# Side-chain swaps in a minibinder against a RelE/ParE family toxin

Target sequence: MKFEIVFSDAAHETFTAIQSQILDKWGKKSVIKFEKRVLKILEIISVSPFIYEAANINVNVRKASVHKNCSCFYKIGETSITVLFFWDNRQEPM

Starting 65-residue minibinder: MSEENRRLVKEFIEAAEKGDKEKAYEVFKKLMSRPNGIEDFIAEAWKAPKPVREIVREFILKYFQ

Predicted structure:
């Protein structure tokens, strides 16, 4: 069974913010690499949603590592998966 | 968004604006137990400016990871 992937508004906003950060610091080739990693993870999640570790708050909220400094948090529903947000450990508070 | 979830998100934001972390946490717990509570929290609280955003970041670091 393949789950439908839905992006929350926060997922879109954080994905876009991380794309911009990568572009500014490391350039276009690095953005493309990041995007490919996310697409691969989303495909895995759509088929095997429970493969990644559960977050502390809820067994149906999962954390997939996009790379060492970036995680994708998502919630498993009945027929769909909601990508909640992307989290970049290198992001400075402002 | 349900009326109850909208009320709880508003309560969270108001408590966080005042720096009342204890109240914010109690509201957060209620919201996390509700249908669509996580989604509704993220949809609204994530957009808030400082000081709410800093409290949201603390809660994410503490309770999502």

The target was a type II toxin-antitoxin system RelE/ParE family toxin from Mucilaginibacter, or possibly one domain of it. The site centered on its strands, including Phe73, Lys75, Leu84, Phe85 and Trp87, with a helix carrying Ala10 and Thr14 and a loop carrying Asn56 and Ile57 nearby. All structures and binding outcomes here were predicted, and none was measured.

## 1. p.Glu39Trp/p.Arg53Lys

With p.Glu39Trp/p.Arg53Lys, the modelled interaction got much weaker than in the starting design. Binder Glu39, on helix 3, had formed a salt bridge with target Lys75 and rested against Leu84, whereas binder Arg53, on helix 4, had only grazed target Met94. No reliable pose emerged. Losing the charge pair was a plausible cause, though the swaps were not separated.

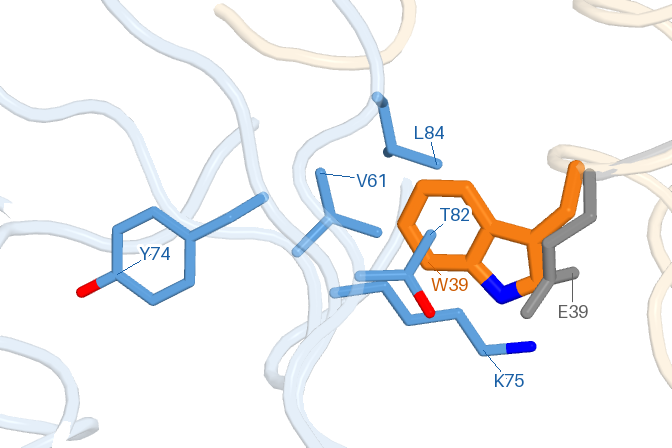
Close-up of p.Glu39Trp laid onto the earlier pose near target Lys75 and Leu84, with the old side chain gray, the new one orange and target residues blue. Dashes in these pictures mark polar contacts in a single prediction; the text follows the consensus of the predictions, so the two can differ.

## 2. p.Ala43Tyr/p.Leu61Asp

The pair p.Ala43Tyr/p.Leu61Asp strengthened the modelled interaction and became the best design so far. On binder helix 3, Ala43 had lacked a steady partner, but tyrosine's larger ring reached target Asp9, Ala10 and Glu13. On helix 4, Asp61 replaced leucine's packing against target Trp87 with a hydrogen bond, which an indole NH can donate. Either swap could have helped.

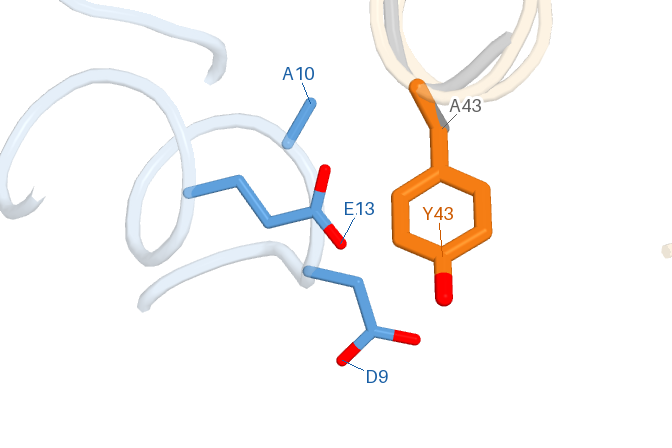
p.Ala43Tyr beside target Asp9, Ala10 and Glu13, with the old binder laid onto the new pose.

## 3. p.Glu44Val/p.Trp46Met

Adding p.Glu44Val/p.Trp46Met was computed to be favorable, and both helix 3 swaps were kept. Binder position 44 had no steady target contact either way. Binder Trp46 had touched target Glu13, Thr14, Ala17 and Trp87, while methionine kept only Trp87. The slimmer, flexible chain may have fitted more easily, but the contacts alone did not explain the gain.

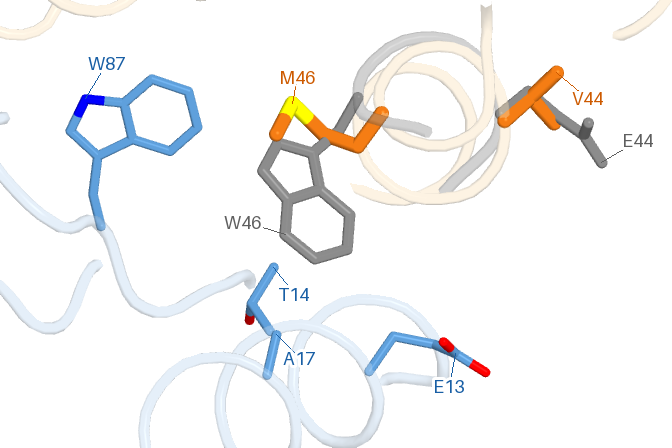
p.Trp46Met and p.Glu44Val, shown with target Glu13, Thr14, Ala17 and Trp87.

## 4. p.Ala45Gly

The modelled interaction got stronger with p.Ala45Gly, making this the best design so far. Neither residue at this helix 3 position steadily touched the target, but binder Lys47 now lay against target Glu13. Glycine usually destabilizes helices, so the benefit may have come indirectly, through a small adjustment in packing.

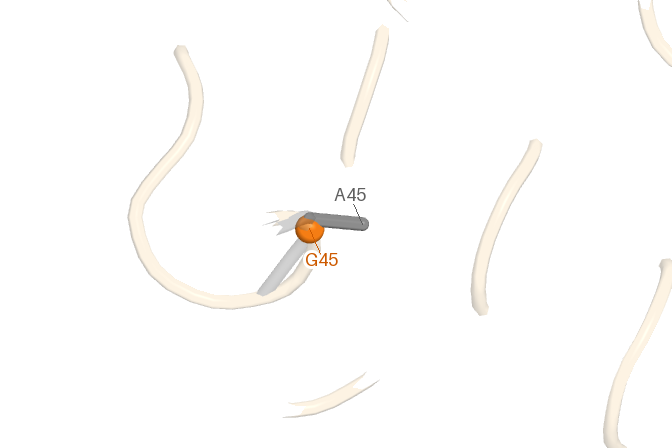
p.Ala45Gly, with no target residue close enough to be drawn.

## 5. p.Ile38Ala/p.Phe64Leu

Combining p.Ile38Ala/p.Phe64Leu made the modelled interaction much weaker, and neither was kept. Binder Ile38, on helix 3, had covered target Leu84 and Phe85, but alanine only brushed Phe85. In the binder's tail, Phe64 had spanned target Ile57, Phe73 and Phe85, and leucine lost Phe85. New hydrogen bonds elsewhere apparently could not repay the lost hydrophobic packing.

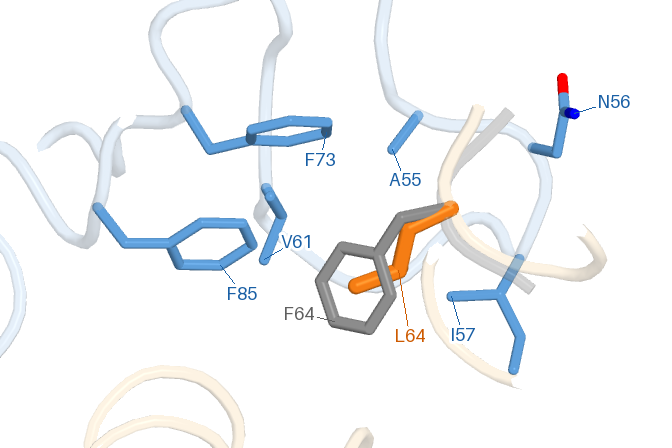
p.Phe64Leu near target Ile57, Val61, Phe73 and Phe85.

## 6. p.Ile38Ala/p.Ile42Val

The helix 3 pair p.Ile38Ala/p.Ile42Val was computed to be unfavorable and was dropped. Binder Val42 retained isoleucine's contacts with target Ala10 and Phe85, whereas Ala38 again lost Leu84 and hardly reached Phe85. That made position 38 the likelier cause.

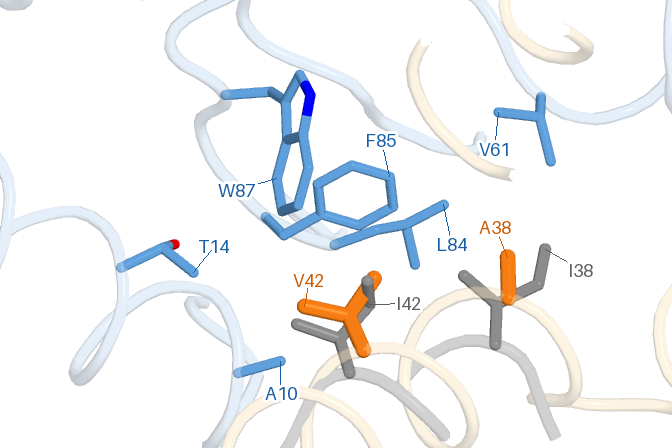
p.Ile42Val and p.Ile38Ala with target Ala10, Leu84, Phe85 and Trp87.

## 7. p.Phe64Leu

On its own, p.Phe64Leu left the modelled interaction much weaker than in the best design so far. This time binder Leu64 held target Ile57 and Phe85 but missed Phe73, and several helix 3 contacts also disappeared. Leucine seemed too small to bridge both target rings as phenylalanine had.

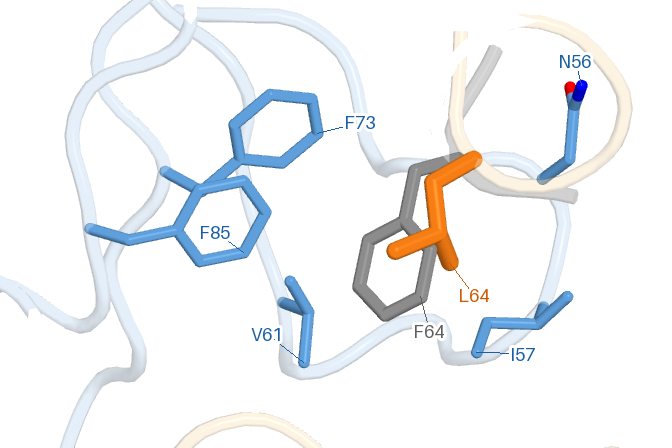
p.Phe64Leu beside target Ile57, Phe73 and Phe85.

## 8. p.Ile38Ala

Taken alone, p.Ile38Ala was computed to be strongly unfavorable and was discarded. Binder Ala38 gave up target Leu84 and most of its contact with Phe85, presumably because a methyl group could not cover that hydrophobic surface. The contacts did not explain why design 6, with its additional swap, had suffered less.

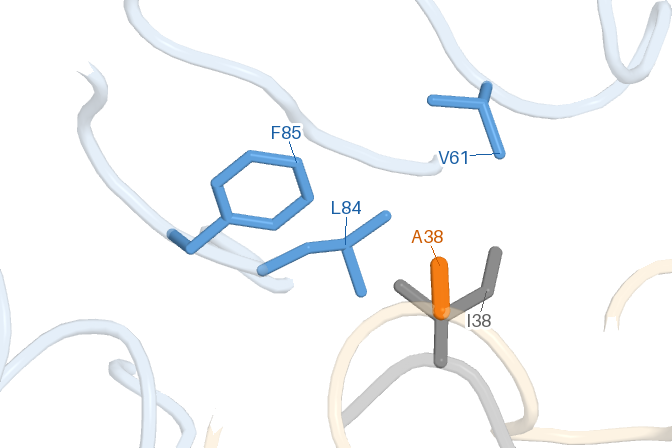
p.Ile38Ala facing target Val61, Leu84 and Phe85.

## 9. p.Tyr43Ala/p.Ile60Leu

Under p.Tyr43Ala/p.Ile60Leu, the modelled interaction weakened sharply, so both were left behind. Binder Ala43 lost tyrosine's contacts with target Asp9, Ala10 and Glu13. On binder helix 4, Ile60 had touched target Phe85 and Trp87, while the differently branched leucine reached only Phe85. Either loss could have mattered.

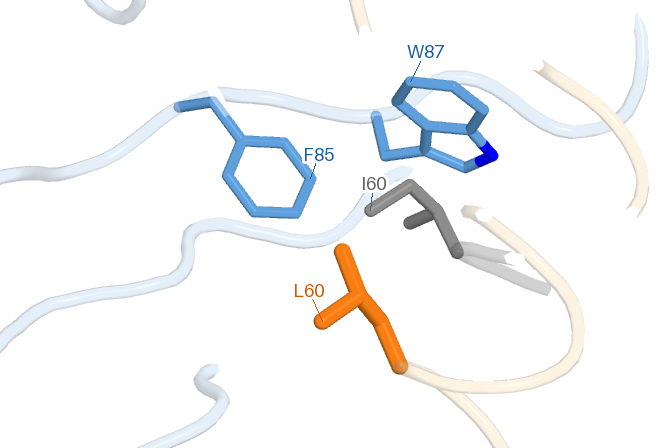
p.Ile60Leu next to target Phe85 and Trp87.

## 10. p.Arg57Asp

The charge reversal p.Arg57Asp was computed to be highly unfavorable and was not kept. From binder helix 4, Arg57 had lain against target Trp87 and Arg90, forming both a salt bridge and a backbone hydrogen bond with Asp88. Aspartate retained only the Trp87 contact. Pairing with Asp88 apparently outweighed any repulsion between the two arginines.

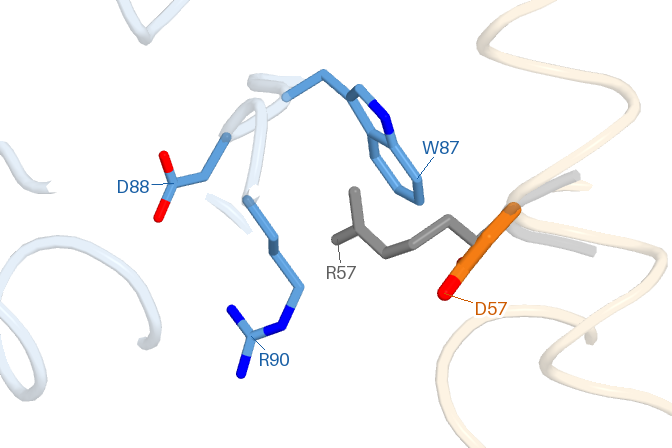
p.Arg57Asp with target Trp87, Asp88 and Arg90.

## 11. p.Lys47Glu/p.Gln65Asn

A much weaker modelled interaction followed p.Lys47Glu/p.Gln65Asn, leaving the best design so far in place. Binder Glu47 lost lysine's contact with target Glu13, perhaps through like-charge repulsion. At the binder's C-terminus, Asn65 gained a hydrogen bond to target Lys63 but lost the backbone-to-backbone one with Asn56, retaining another to that residue. Neither swap's share was isolated.

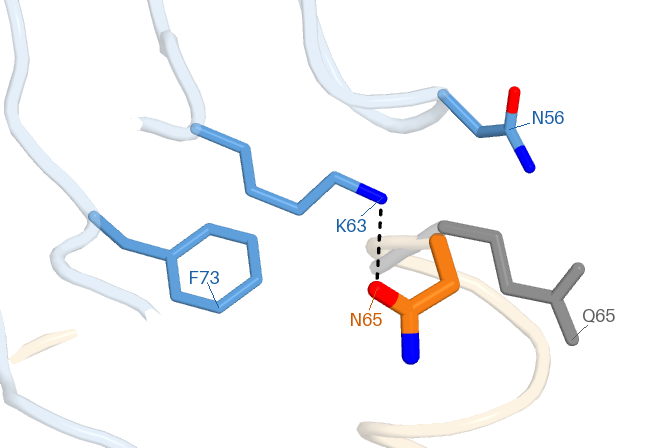
p.Gln65Asn near target Asn56, Lys63 and Phe73.

## 12. p.Tyr43Asn/p.Lys47Gly

Together, p.Tyr43Asn/p.Lys47Gly were computed to be very unfavorable and were set aside. Binder Asn43 exchanged tyrosine's broad packing for a hydrogen bond to the backbone of target Ala10, and binder Gly47 could not reach target Glu13. One polar contact seemed a poor substitute for that coverage, although another glycine may also have loosened helix 3.

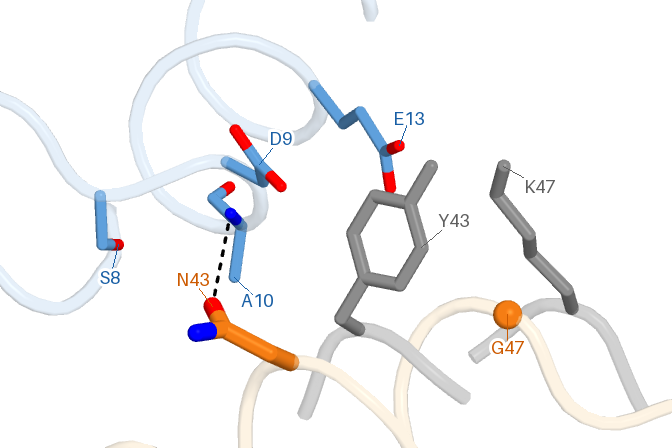
p.Tyr43Asn and p.Lys47Gly beside target Ser8, Asp9, Ala10 and Glu13.

## 13. p.Val9Ile/p.Tyr43Ala

The modelled interaction got far weaker with p.Val9Ile/p.Tyr43Ala, and the pair was dropped. Binder position 9, on helix 1, had no steady target contact before or after. Binder Ala43 merely skimmed target Ala10 and Glu13. Removing the ring was the likelier cause, though an effect of Ile9 on the binder's fold remained possible.

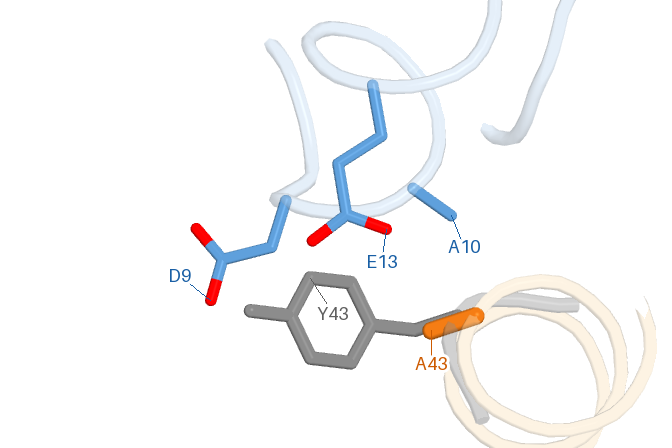
p.Tyr43Ala opposite target Asp9, Ala10 and Glu13.

## 14. p.Glu39Arg

The single swap p.Glu39Arg was computed to be strongly unfavorable and went no further. Binder Glu39 had touched target Ser8 and Leu84 while pairing with Lys75, but the arginine design could not be placed with confidence. Like tryptophan in design 1, arginine removed the negative charge and added bulk, either of which could have disrupted this spot.

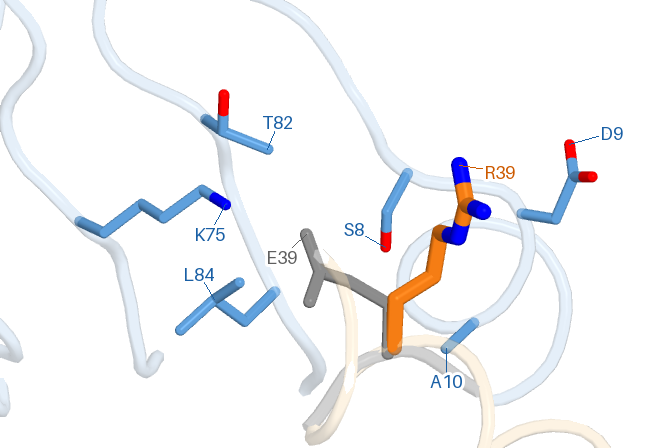
p.Glu39Arg laid onto the earlier pose near target Ser8, Lys75 and Leu84.

## 15. p.Glu54Gln

With p.Glu54Gln, the modelled interaction stayed about the same, and the best design so far was retained. Neither side chain at this binder helix 4 position steadily touched the target, which probably explained why removing the charge mattered so little.

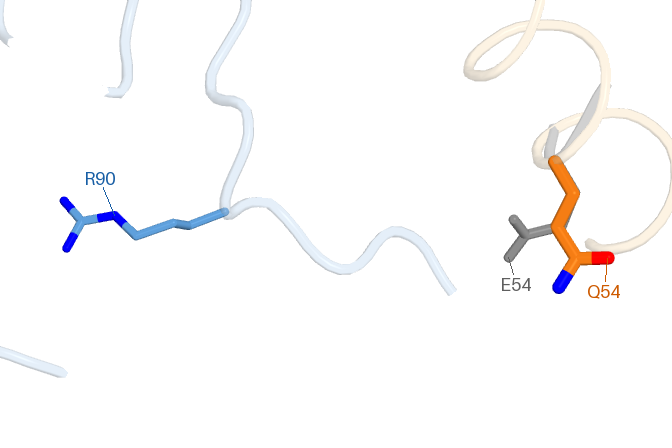
p.Glu54Gln with target Arg90.

## 16. p.Ile42Ala/p.Phe64Leu

Introducing p.Ile42Ala/p.Phe64Leu greatly weakened the modelled interaction, and neither was adopted. Binder Ala42 kept target Phe85 but lost Ala10, while binder Leu64 kept target Ile57 and Phe73 but lost Phe85. The salt bridge from binder Glu39 to target Lys75 also vanished. Since p.Phe64Leu had been very costly alone, alanine's contribution was unclear.

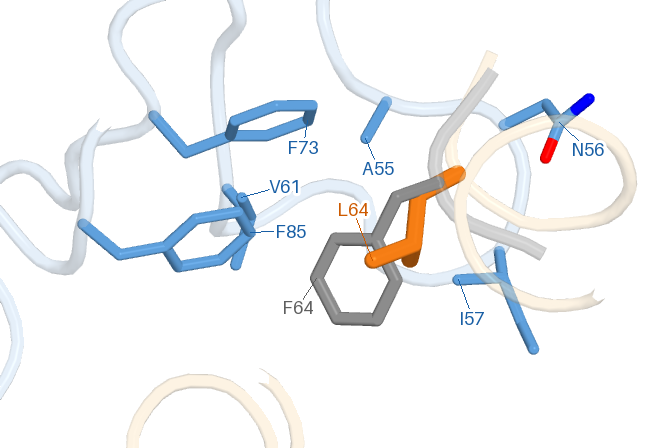
p.Phe64Leu among target Ile57, Val61, Phe73 and Phe85.

## 17. p.Ile42Val

By itself, p.Ile42Val was computed to be roughly neutral and was not carried forward. Binder Val42 still touched target Ala10 and Phe85, suggesting that a slightly shorter branched side chain was enough here.

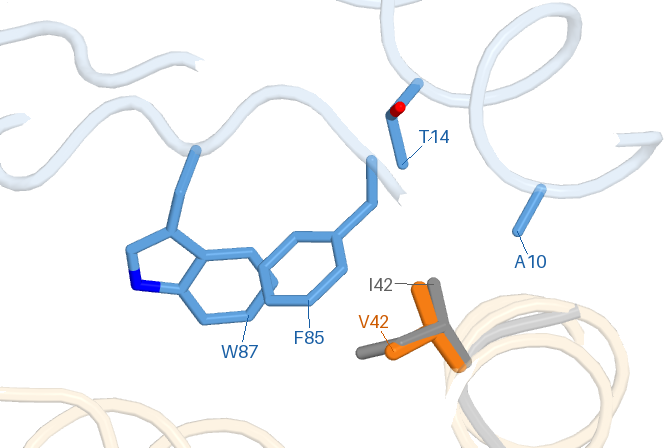
p.Ile42Val with target Ala10, Thr14, Phe85 and Trp87.

## What the predictions favor

The best overall was design 4, carrying p.Ala43Tyr/p.Glu44Val/p.Ala45Gly/p.Trp46Met/p.Leu61Asp. Its modelled interaction was much stronger than the starting design's, and its interface was predicted with confidence.

Final sequence: MSEENRRLVKEFIEAAEKGDKEKAYEVFKKLMSRPNGIEDFIYVGMKAPKPVREIVREFIDKYFQ

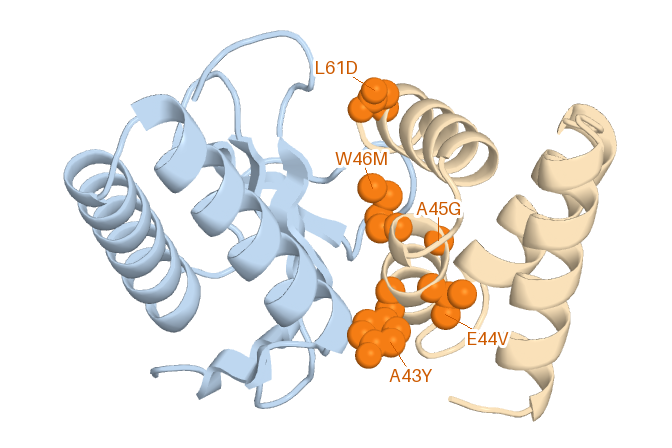
The whole final complex, with the target pale blue, the binder pale orange and side chains differing from the start as orange spheres.

The predictions favor thorough hydrophobic coverage around target Phe85. Binder position 38 preferred isoleucine to alanine against target Leu84 and Phe85, and position 64 preferred phenylalanine's ring across target Ile57, Phe73 and Phe85. Binder position 42 accepted isoleucine or valine.

They also favor two charge pairs: binder Glu39 with target Lys75, and binder Arg57 with target Asp88.

Binder Tyr43 and Lys47 against the target helix, and Met46, Ile60 and Asp61 around target Trp87, look worth keeping, although those positions were only changed in combinations. Binder Gly45 helped without a steady contact of its own. Above all, the predictions argue against shrinking binder Ile38 or Phe64, reversing either paired charge, or trading broad packing for a lone hydrogen bond at position 43.